A methionine in one strand of the target offers a flexible, greasy side chain right beside a loop of acidic residues. The target is a B30.2/SPRY domain-containing protein from a cartilaginous fish, and the binder is a nanobody. Every structure and every change in binding described here comes from computation, with nothing measured.

Target sequence: MCTLSRSYLVPVSLTLDPNTAHHSLVLSEDLTSVSINTKKTLLLLNNPERFDQHPCVLCSEGFTWGKHYWEVEVGNKTDWDVGVTRESANRKGKLKLQPQKGYWAVGLTNGDTYNARQYSVIRTPSVKPTTIGVYLDYEGGLVSFYNADDMSVLYMHSGTFTEKLIPFMCTGSYSDRNAAPLKLRHLKL

Starting nanobody: QVQLQESGGGLVQAGGSLRLSCAASGSILGILYMGWYRQAPGKLRELVAAINSRGKTNYADSVKGRFTISRDNAKNTVYLQMNSLKAEDTAVYYCNARALTEVGLAEYWGQGTQVTVSS

In silico complex, binder last:
Amino acid sequence: MCTLSRSYLVPVSLTLDPNTAHHSLVLSEDLTSVSINTKKTLLLLNNPERFDQHPCVLCSEGFTWGKHYWEVEVGNKTDWDVGVTRESANRKGKLKLQPQKGYWAVGLTNGDTYNARQYSVIRTPSVKPTTIGVYLDYEGGLVSFYNADDMSVLYMHSGTFTEKLIPFMCTGSYSDRNAAPLKLRHLKL
Amino acid sequence: QVQLQESGGGLVQAGGSLRLSCAASGSILGILYMGWYRQAPGKLRELVAAINSRGKTNYADSVKGRFTISRDNAKNTVYLQMNSLKAEDTAVYYCNARALTEVGLAEYWGQGTQVTVSS
Repeated sequence: MCTLSRSYLVPVSLTLDPNTAHHSLVLSEDLTSVSINTKKTLLLLNNPERFDQHPCVLCSEGFTWGKHYWEVEVGNKTDWDVGVTRESANRKGKLKLQPQKGYWAVGLTNGDTYNARQYSVIRTPSVKPTTIGVYLDYEGGLVSFYNADDMSVLYMHSGTFTEKLIPFMCTGSYSDRNAAPLKLRHLKL
Repeated sequence: QVQLQESGGGLVQAGGSLRLSCAASGSILGILYMGWYRQAPGKLRELVAAINSRGKTNYADSVKGRFTISRDNAKNTVYLQMNSLKAEDTAVYYCNARALTEVGLAEYWGQGTQVTVSS
């Protein structure tokens, strides 16, 4: 194996951090999958790290340098968000998942409306994605989103990163058509 | 730098078969997507077949049932088995890859290999 460097990219094996998960979320035992529970039965502390209104969760891993790539299986869900957030970003109350608030994301609303949360970006993909690729170039200030089925570009965020960036995902609200989980996927090659 | 090397093109009679190969070389951390496009004279370049890192394949309608894409991960190589070739399959076939390297995620193209189908 060749020598590693600061900009050396390795597909990352990510896990979800239960301490950050909204109380309605149910995580799999291996911490790679998250779904929303209609009963909202988990009694959890409202610690500073936890999302308390939006059904979001962070990964345990975060990045302060380099280039990183991971995938999130969204399946046939009608609502979801995926992206990165800075460590200091607000997680309480009503959230705006926008770069000005420390969130760089793409999402789906009502099964048909793709957006970047910063502006109304509505370019509908010609092939409906079932897996989203996320590429972070920390030094380059880029977070790029791909339809991982064909590697077509969905959206590219630009920014200046000065804090740890942490991958995150939001399941969207429960419905019969939105009950499926979001799943973290390892790159196999 | 990633280099894509195509091979296997040539002249074949209608109804025949060819197998194209595309080997990726260089300092590659991972190949996310790899496949074949073709361009006939006077026509736009079009997707023929592709395979992603998870093994999901995508074929143009015009080649479904006749062409099969596969990969050998140990060699960073994809193959296109082309059966039941027709005159309209005549084109230059280009290998395409989306790959992760130390400089980031980028798209790469081969130089192309000619496939000619005669009656």

Residues are numbered sequentially along each chain, with no antibody numbering scheme. Each mutant is compared with the baseline, the best design so far, which at first is the starting nanobody.

## Y33N in CDR1

If Y33N goes into the binder, is the modelled complex more or less stable?

About equally stable, so the baseline stands. Y33 rests against the target's D150 and M151. Asparagine keeps both contacts and adds a hydrogen bond to the D150 backbone, while the binder's R98 reaches target Y146. The new contacts may simply offset the loss of the ring's surface.

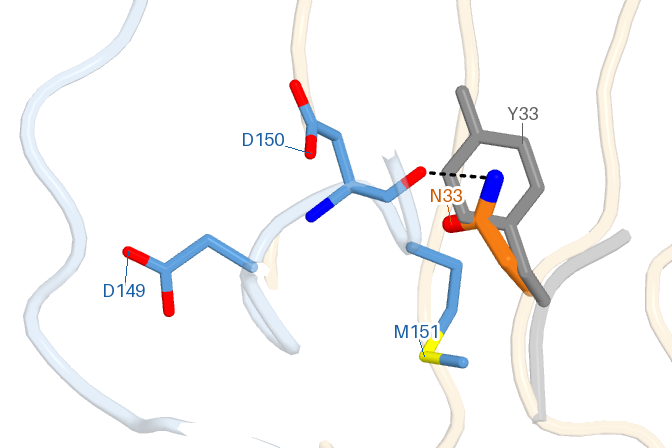
Y33N beside target D149, D150 and M151, with the old side chain gray, the new one orange and target residues blue. Each close-up shows one of several predicted models, with close polar atoms joined by dashes; the text counts only contacts that most of the models share.

## V103Y and G104I in CDR3

Is the mutant with V103Y and G104I worth synthesizing for tighter binding?

No, it is predicted to bind far worse. In the baseline, V103 grazes the target's K67, and G104 grazes K67 and Y135. With both enlarged, the nanobody has no reliable placement on the target. Crowding is plausible, but this pair cannot show which edit is responsible.

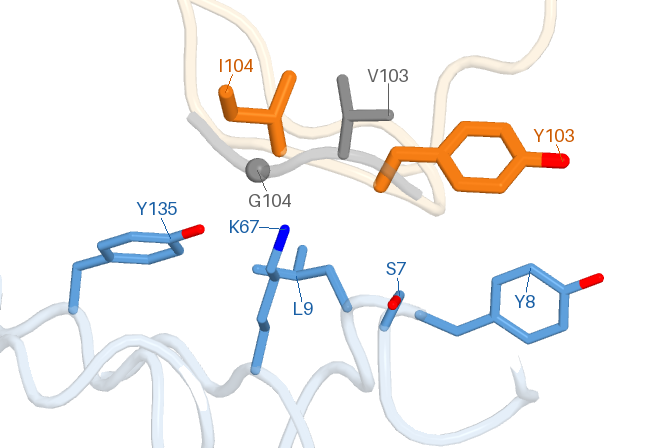
V103Y and G104I with target S7, Y8, L9, K67 and Y135.

## R98T in CDR3

What does R98T do to predicted target engagement?

Probably nothing, and it is not kept. R98 lies against the target's M151 and hydrogen-bonds to its backbone, while threonine keeps only the packing. Elsewhere, the binder's N52 loses its bond to the target's A148 backbone, but binder Y33 meets target D149 and binder R54 forms a salt bridge with it. These shifts seem to balance out.

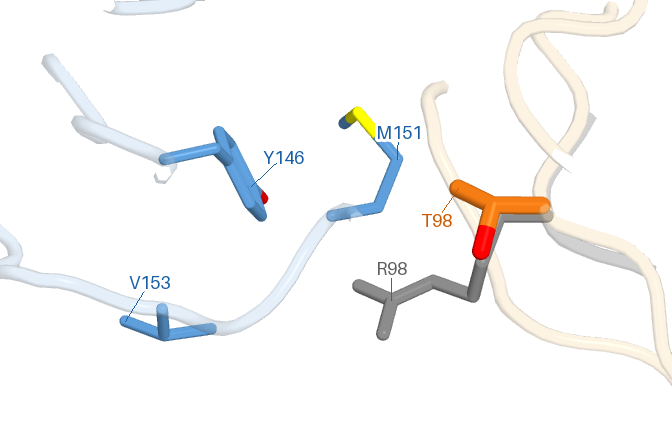
R98T with target Y146, M151 and V153.

## L29V in CDR1

Would L29V make the computed complex more or less stable?

Neither, so the baseline keeps its leucine. L29 sits against the target's Y8 and L9, and the shorter valine against L9 and P11. Trading one nonpolar neighbour for another appears to cost little.

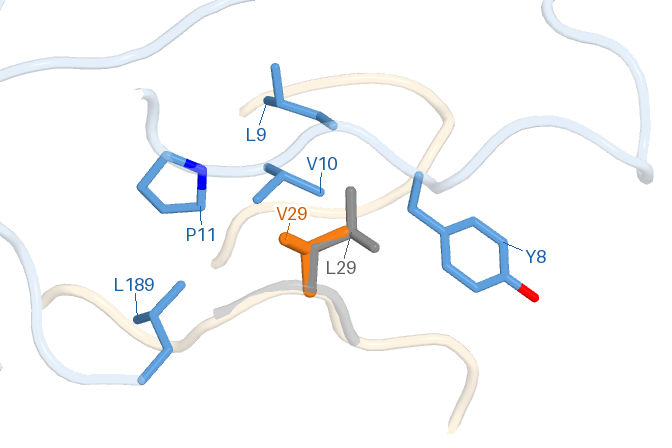
L29V with target Y8, L9, V10, P11 and L189.

## G104I in CDR3

If the goal is tighter binding, is G104I worth making on its own?

No, predicted binding is much weaker. G104 only brushes the target's K67 and Y135, yet isoleucine here leaves the complex without a dependable structure. Glycine may be needed because space is tight, or because the loop takes a bend that a branched residue resists. This edit is enough to account for the earlier pair's result, leaving the effect of V103Y unknown.

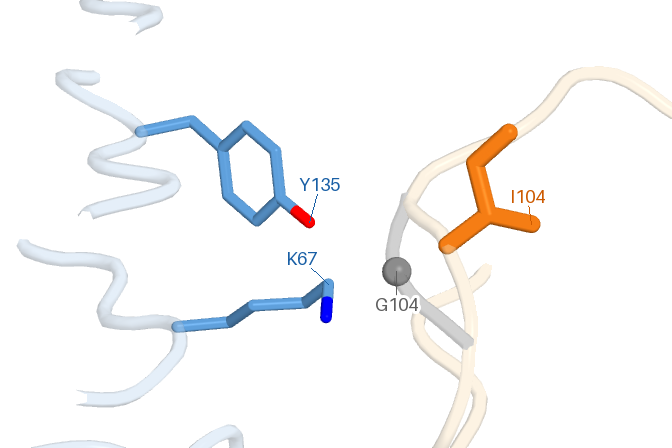
G104I with target K67 and Y135.

## G30Y and L32W in CDR1

How is target engagement expected to respond to G30Y with L32W?

It probably becomes far weaker. G30 skims the target's L189, while L32 nestles among target Y69, M151 and L187. With both aromatic rings added, no convincing bound arrangement emerges. Tryptophan may overfill the leucine's space, or tyrosine may distort the loop, and the two cannot be separated here.

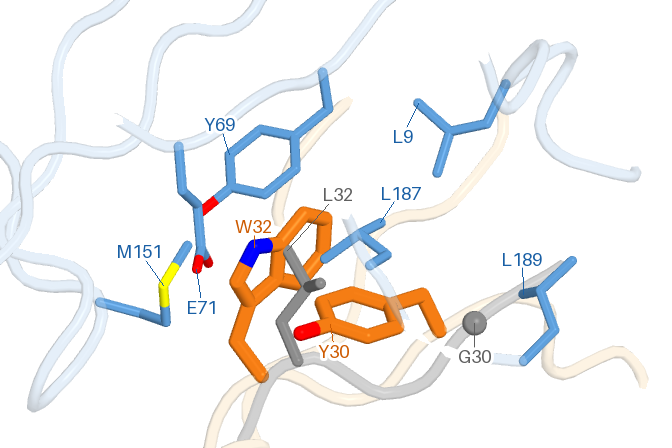
G30Y and L32W with target L9, Y69, E71, M151, L187 and L189.

## E102Q in CDR3

With E102Q, is the predicted complex more or less stable?

About as stable as before, so nothing is carried forward. E102 has only a glancing contact with the target's K67, and glutamine makes no lasting contact at all. The negative charge seems to contribute little, despite the lysine nearby.

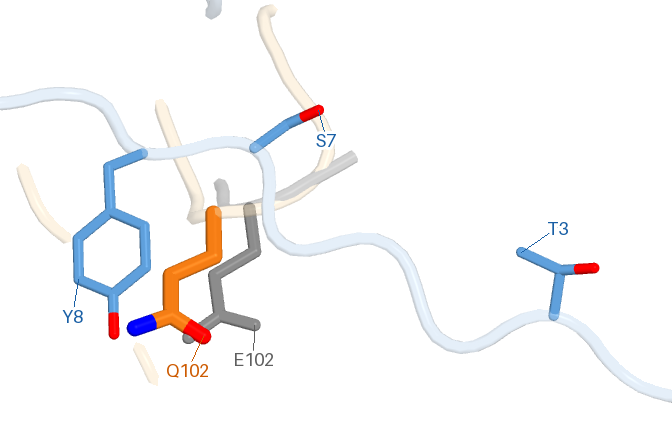
E102Q with target T3, S7 and Y8.

## L105K in CDR3

Does L105K merit synthesis as a route to tighter binding?

No, it is expected to bind far worse. L105 leans on the target's Y135 and Y146. Lysine keeps Y146, gives up Y135 and hydrogen-bonds to the target's M151 backbone. The binder's R98 moves its backbone-directed bond from M151 to D150, and binder Y33 loses M151, although binder R54 gains target T131 and a salt bridge with D149. The likely cost is a charge placed on an aromatic patch, together with disturbed contacts around M151.

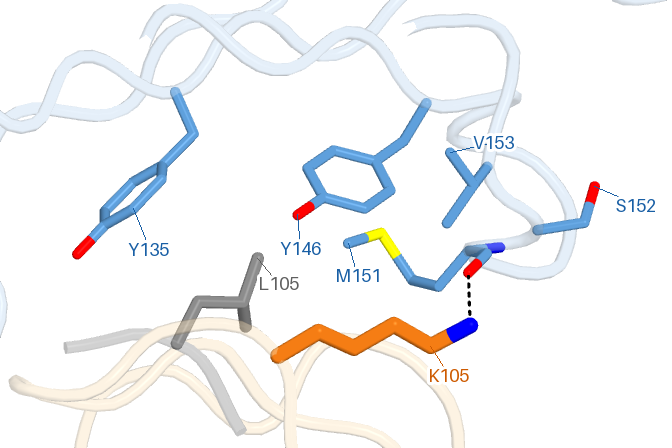
L105K with target Y135, Y146, M151, S152 and V153.

## R54Y in CDR2 and V103R in CDR3

What is the predicted consequence of R54Y and V103R for target engagement?

Probably far stronger engagement, and this mutant becomes the baseline. R54 forms a salt bridge with the target's E71 but also presses against the like-charged R185. Tyrosine gives up the bridge, lies against target A148 and R185, and hydrogen-bonds to T131 and to both the side chain and backbone of D149. R103 only brushes target L9 and K67, much as valine brushed K67.

The contacts point to position 54, where a neutral ring would remove repulsion and its hydroxyl can bond. That remains an inference, since the edits arrive together.

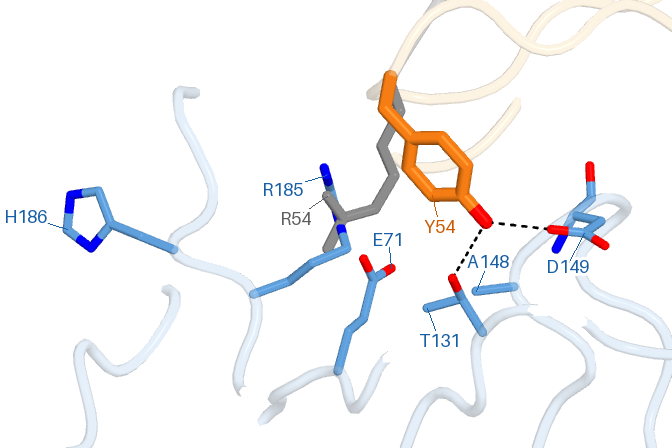
R54Y with target E71, T131, A148, D149, R185 and H186.

## L32V in CDR1 and R98Y in CDR3

If L32V and R98Y both go in, is the modelled complex more or less stable?

Less stable, so neither is kept. Valine retains L32's contacts with the target's Y69 and M151 and adds L187. Tyrosine still meets M151 but lacks R98's bond to its backbone.

In CDR2, the binder's N52 loses its bond to the target's D149 backbone and Y54 leaves target A148, while S53 gains a bond to target E71. In CDR3, L100 swaps target Y69 for Y135, and L105 picks up Y69. A looser hold on the acidic loop may explain the decline. The missing R98 bond is a doubtful explanation alone, since R98T also loses it at no clear cost.

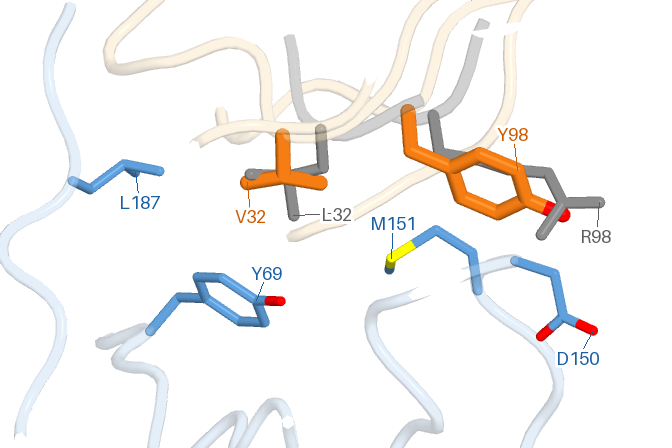
L32V and R98Y with target Y69, D150, M151 and L187.

## G30E in CDR1

Is G30E worth synthesizing in pursuit of tighter binding?

Probably not, as predicted binding looks unchanged. G30 skims the target's L189, and glutamate skims K188 instead, without forming a salt bridge. The position seems to lie at the rim, with room for a side chain but little to gain from this one.

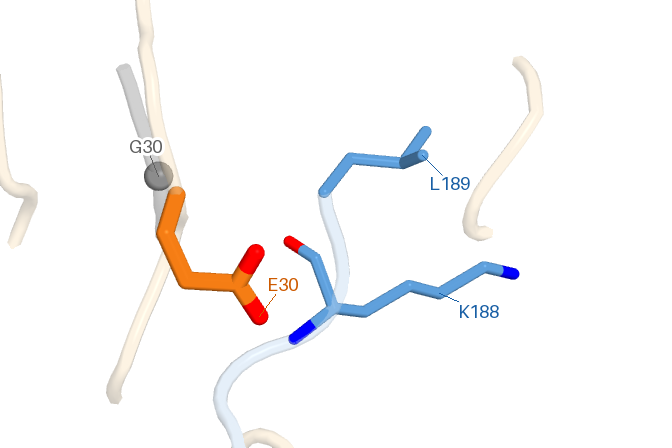
G30E with target K188 and L189.

## N52L in CDR2

How does predicted engagement change with N52L?

It probably weakens sharply. N52 hydrogen-bonds to the target's backbone at A148 and D149, and with leucine the binder finds no trustworthy position. Leucine is similar in size but cannot make these side-chain bonds, so it would likely cover polar backbone groups without satisfying them.

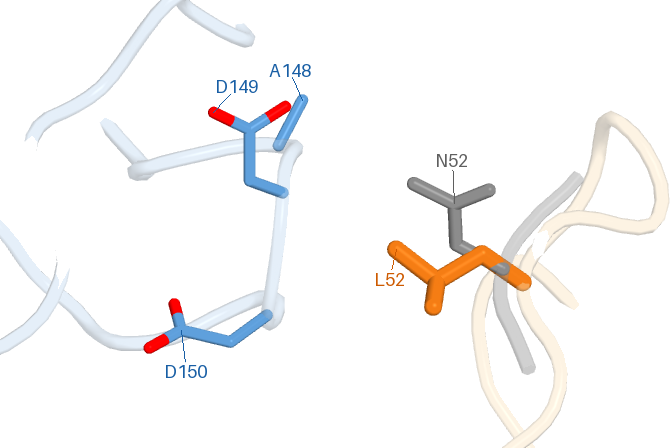
N52L with target A148, D149 and D150.

## E102Y in CDR3

Would E102Y leave the computed complex more or less stable?

More stable, and the mutant becomes the new baseline. E102 by now just grazes the target's L9. Y102 forms a backbone-to-backbone hydrogen bond with L9, and the backbone of binder R103 gains a bond to target K67. Both use the binder's main chain, so tyrosine may help by settling the loop's shape, though the contacts do not show how. Losing the charge is probably not enough, given that E102Q made no difference to the starting design.

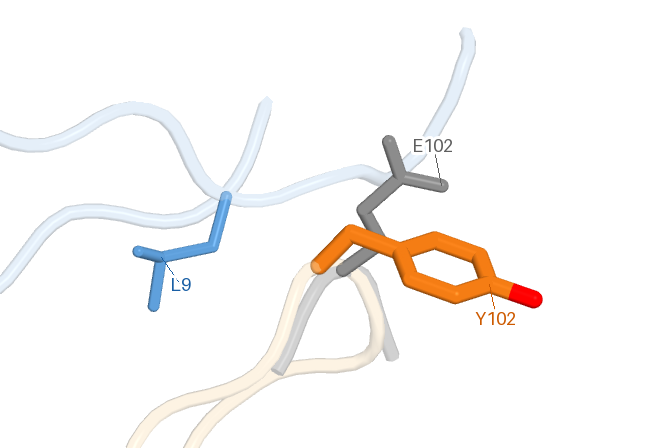
E102Y with target L9.

## N52F in CDR2

For tighter binding, is the N52F mutant worth making?

No, it is predicted to bind much worse. N52 rests against the target's D149 and bonds to the backbone of A148 and D149. Phenylalanine, like leucine, yields no credible complex. The two differ in size but both lack a polar group, which suggests that the hydrogen bonds are what matters.

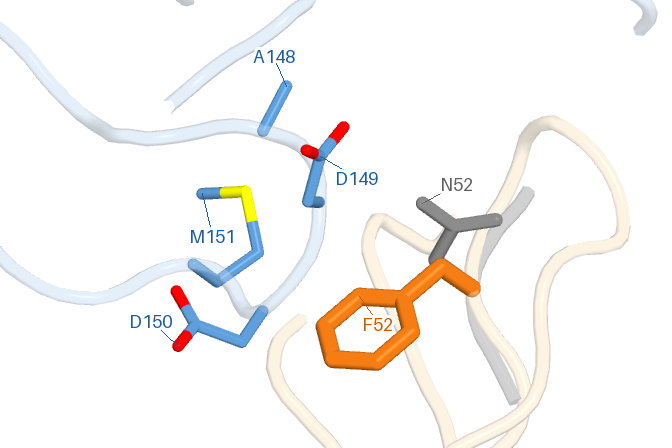
N52F, laid onto the earlier design's pose, with target A148, D149, D150 and M151.

## S53P in CDR2

What effect is S53P expected to have on target engagement?

Probably a large loss. S53 hydrogen-bonds to the target's R185, and with proline the binding arrangement becomes uncertain. Proline removes the hydroxyl and the backbone NH and restricts the loop, so it may also displace the binder's neighbouring N52 and Y54.

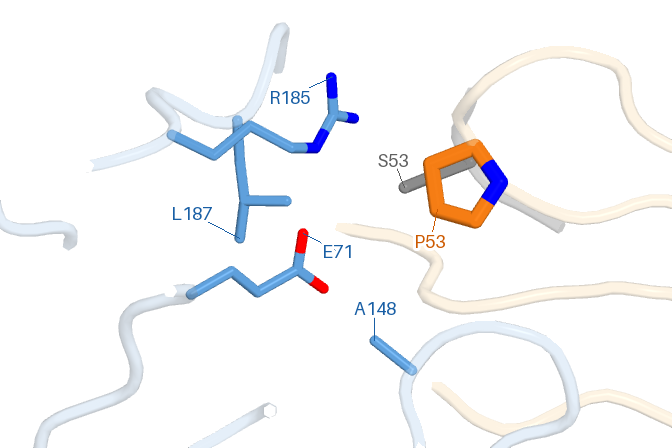
S53P, laid onto the earlier design's pose, with target E71, A148, R185 and L187.

## Y54Q in CDR2

If Y54Q goes into the binder, is the predicted complex more or less stable?

Less stable, so tyrosine stays. Y54 lies against the target's T131, A148 and R185 and hydrogen-bonds to the side chain and backbone of D149. Glutamine touches and bonds to R185 but loses the rest. Neutrality alone thus seems insufficient, and the ring's breadth and the hydroxyl's reach probably both count.

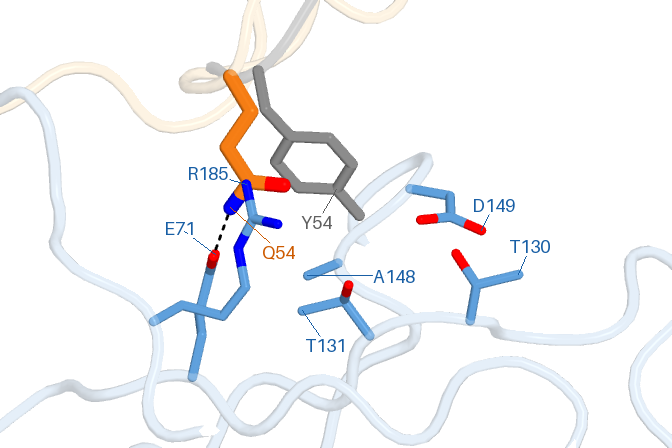
Y54Q with target E71, T130, T131, A148, D149 and R185.

## What this target asks of a binder

The best design carries R54Y, E102Y and V103R. It is predicted to bind far better than the starting nanobody, with a confidently modelled interface.

Final nanobody: QVQLQESGGGLVQAGGSLRLSCAASGSILGILYMGWYRQAPGKLRELVAAINSYGKTNYADSVKGRFTISRDNAKNTVYLQMNSLKAEDTAVYYCNARALTYRGLAEYWGQGTQVTVSS

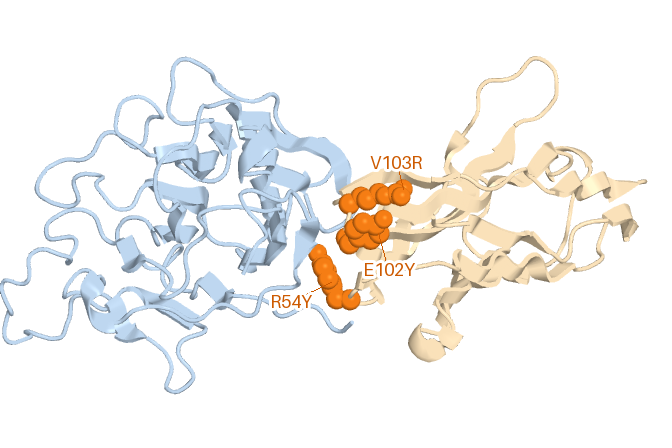
The whole final complex, with the target pale blue, the binder pale orange and the side chains that differ from the start as orange spheres.

The predictions favor a polar grip from CDR2 on the target's A148 and D149. Binder position 52 suits asparagine, which bonds to that backbone, and position 54 suits tyrosine, which spans target D149 and R185. Binder S53 bonds to R185, and binder K56 pairs with D149, though K56 is never varied.

Around the target's M151, binder L32, Y33 and R98 supply packing, with asparagine tolerated at 33 and threonine at 98. Binder L29 and L100 cover target L9, and position 105 favors leucine over lysine against target Y135 and Y146. Tyrosine is favored at binder position 102, where the backbone pairs with target L9. R103 is retained, but its own contribution is unresolved.

In the binder, the predictions argue against nonpolar residues at 52, proline at 53, glutamine at 54, isoleucine in place of G104 and lysine at 105. They also disfavor G30Y with L32W, and L32V with R98Y, each judged only as a pair.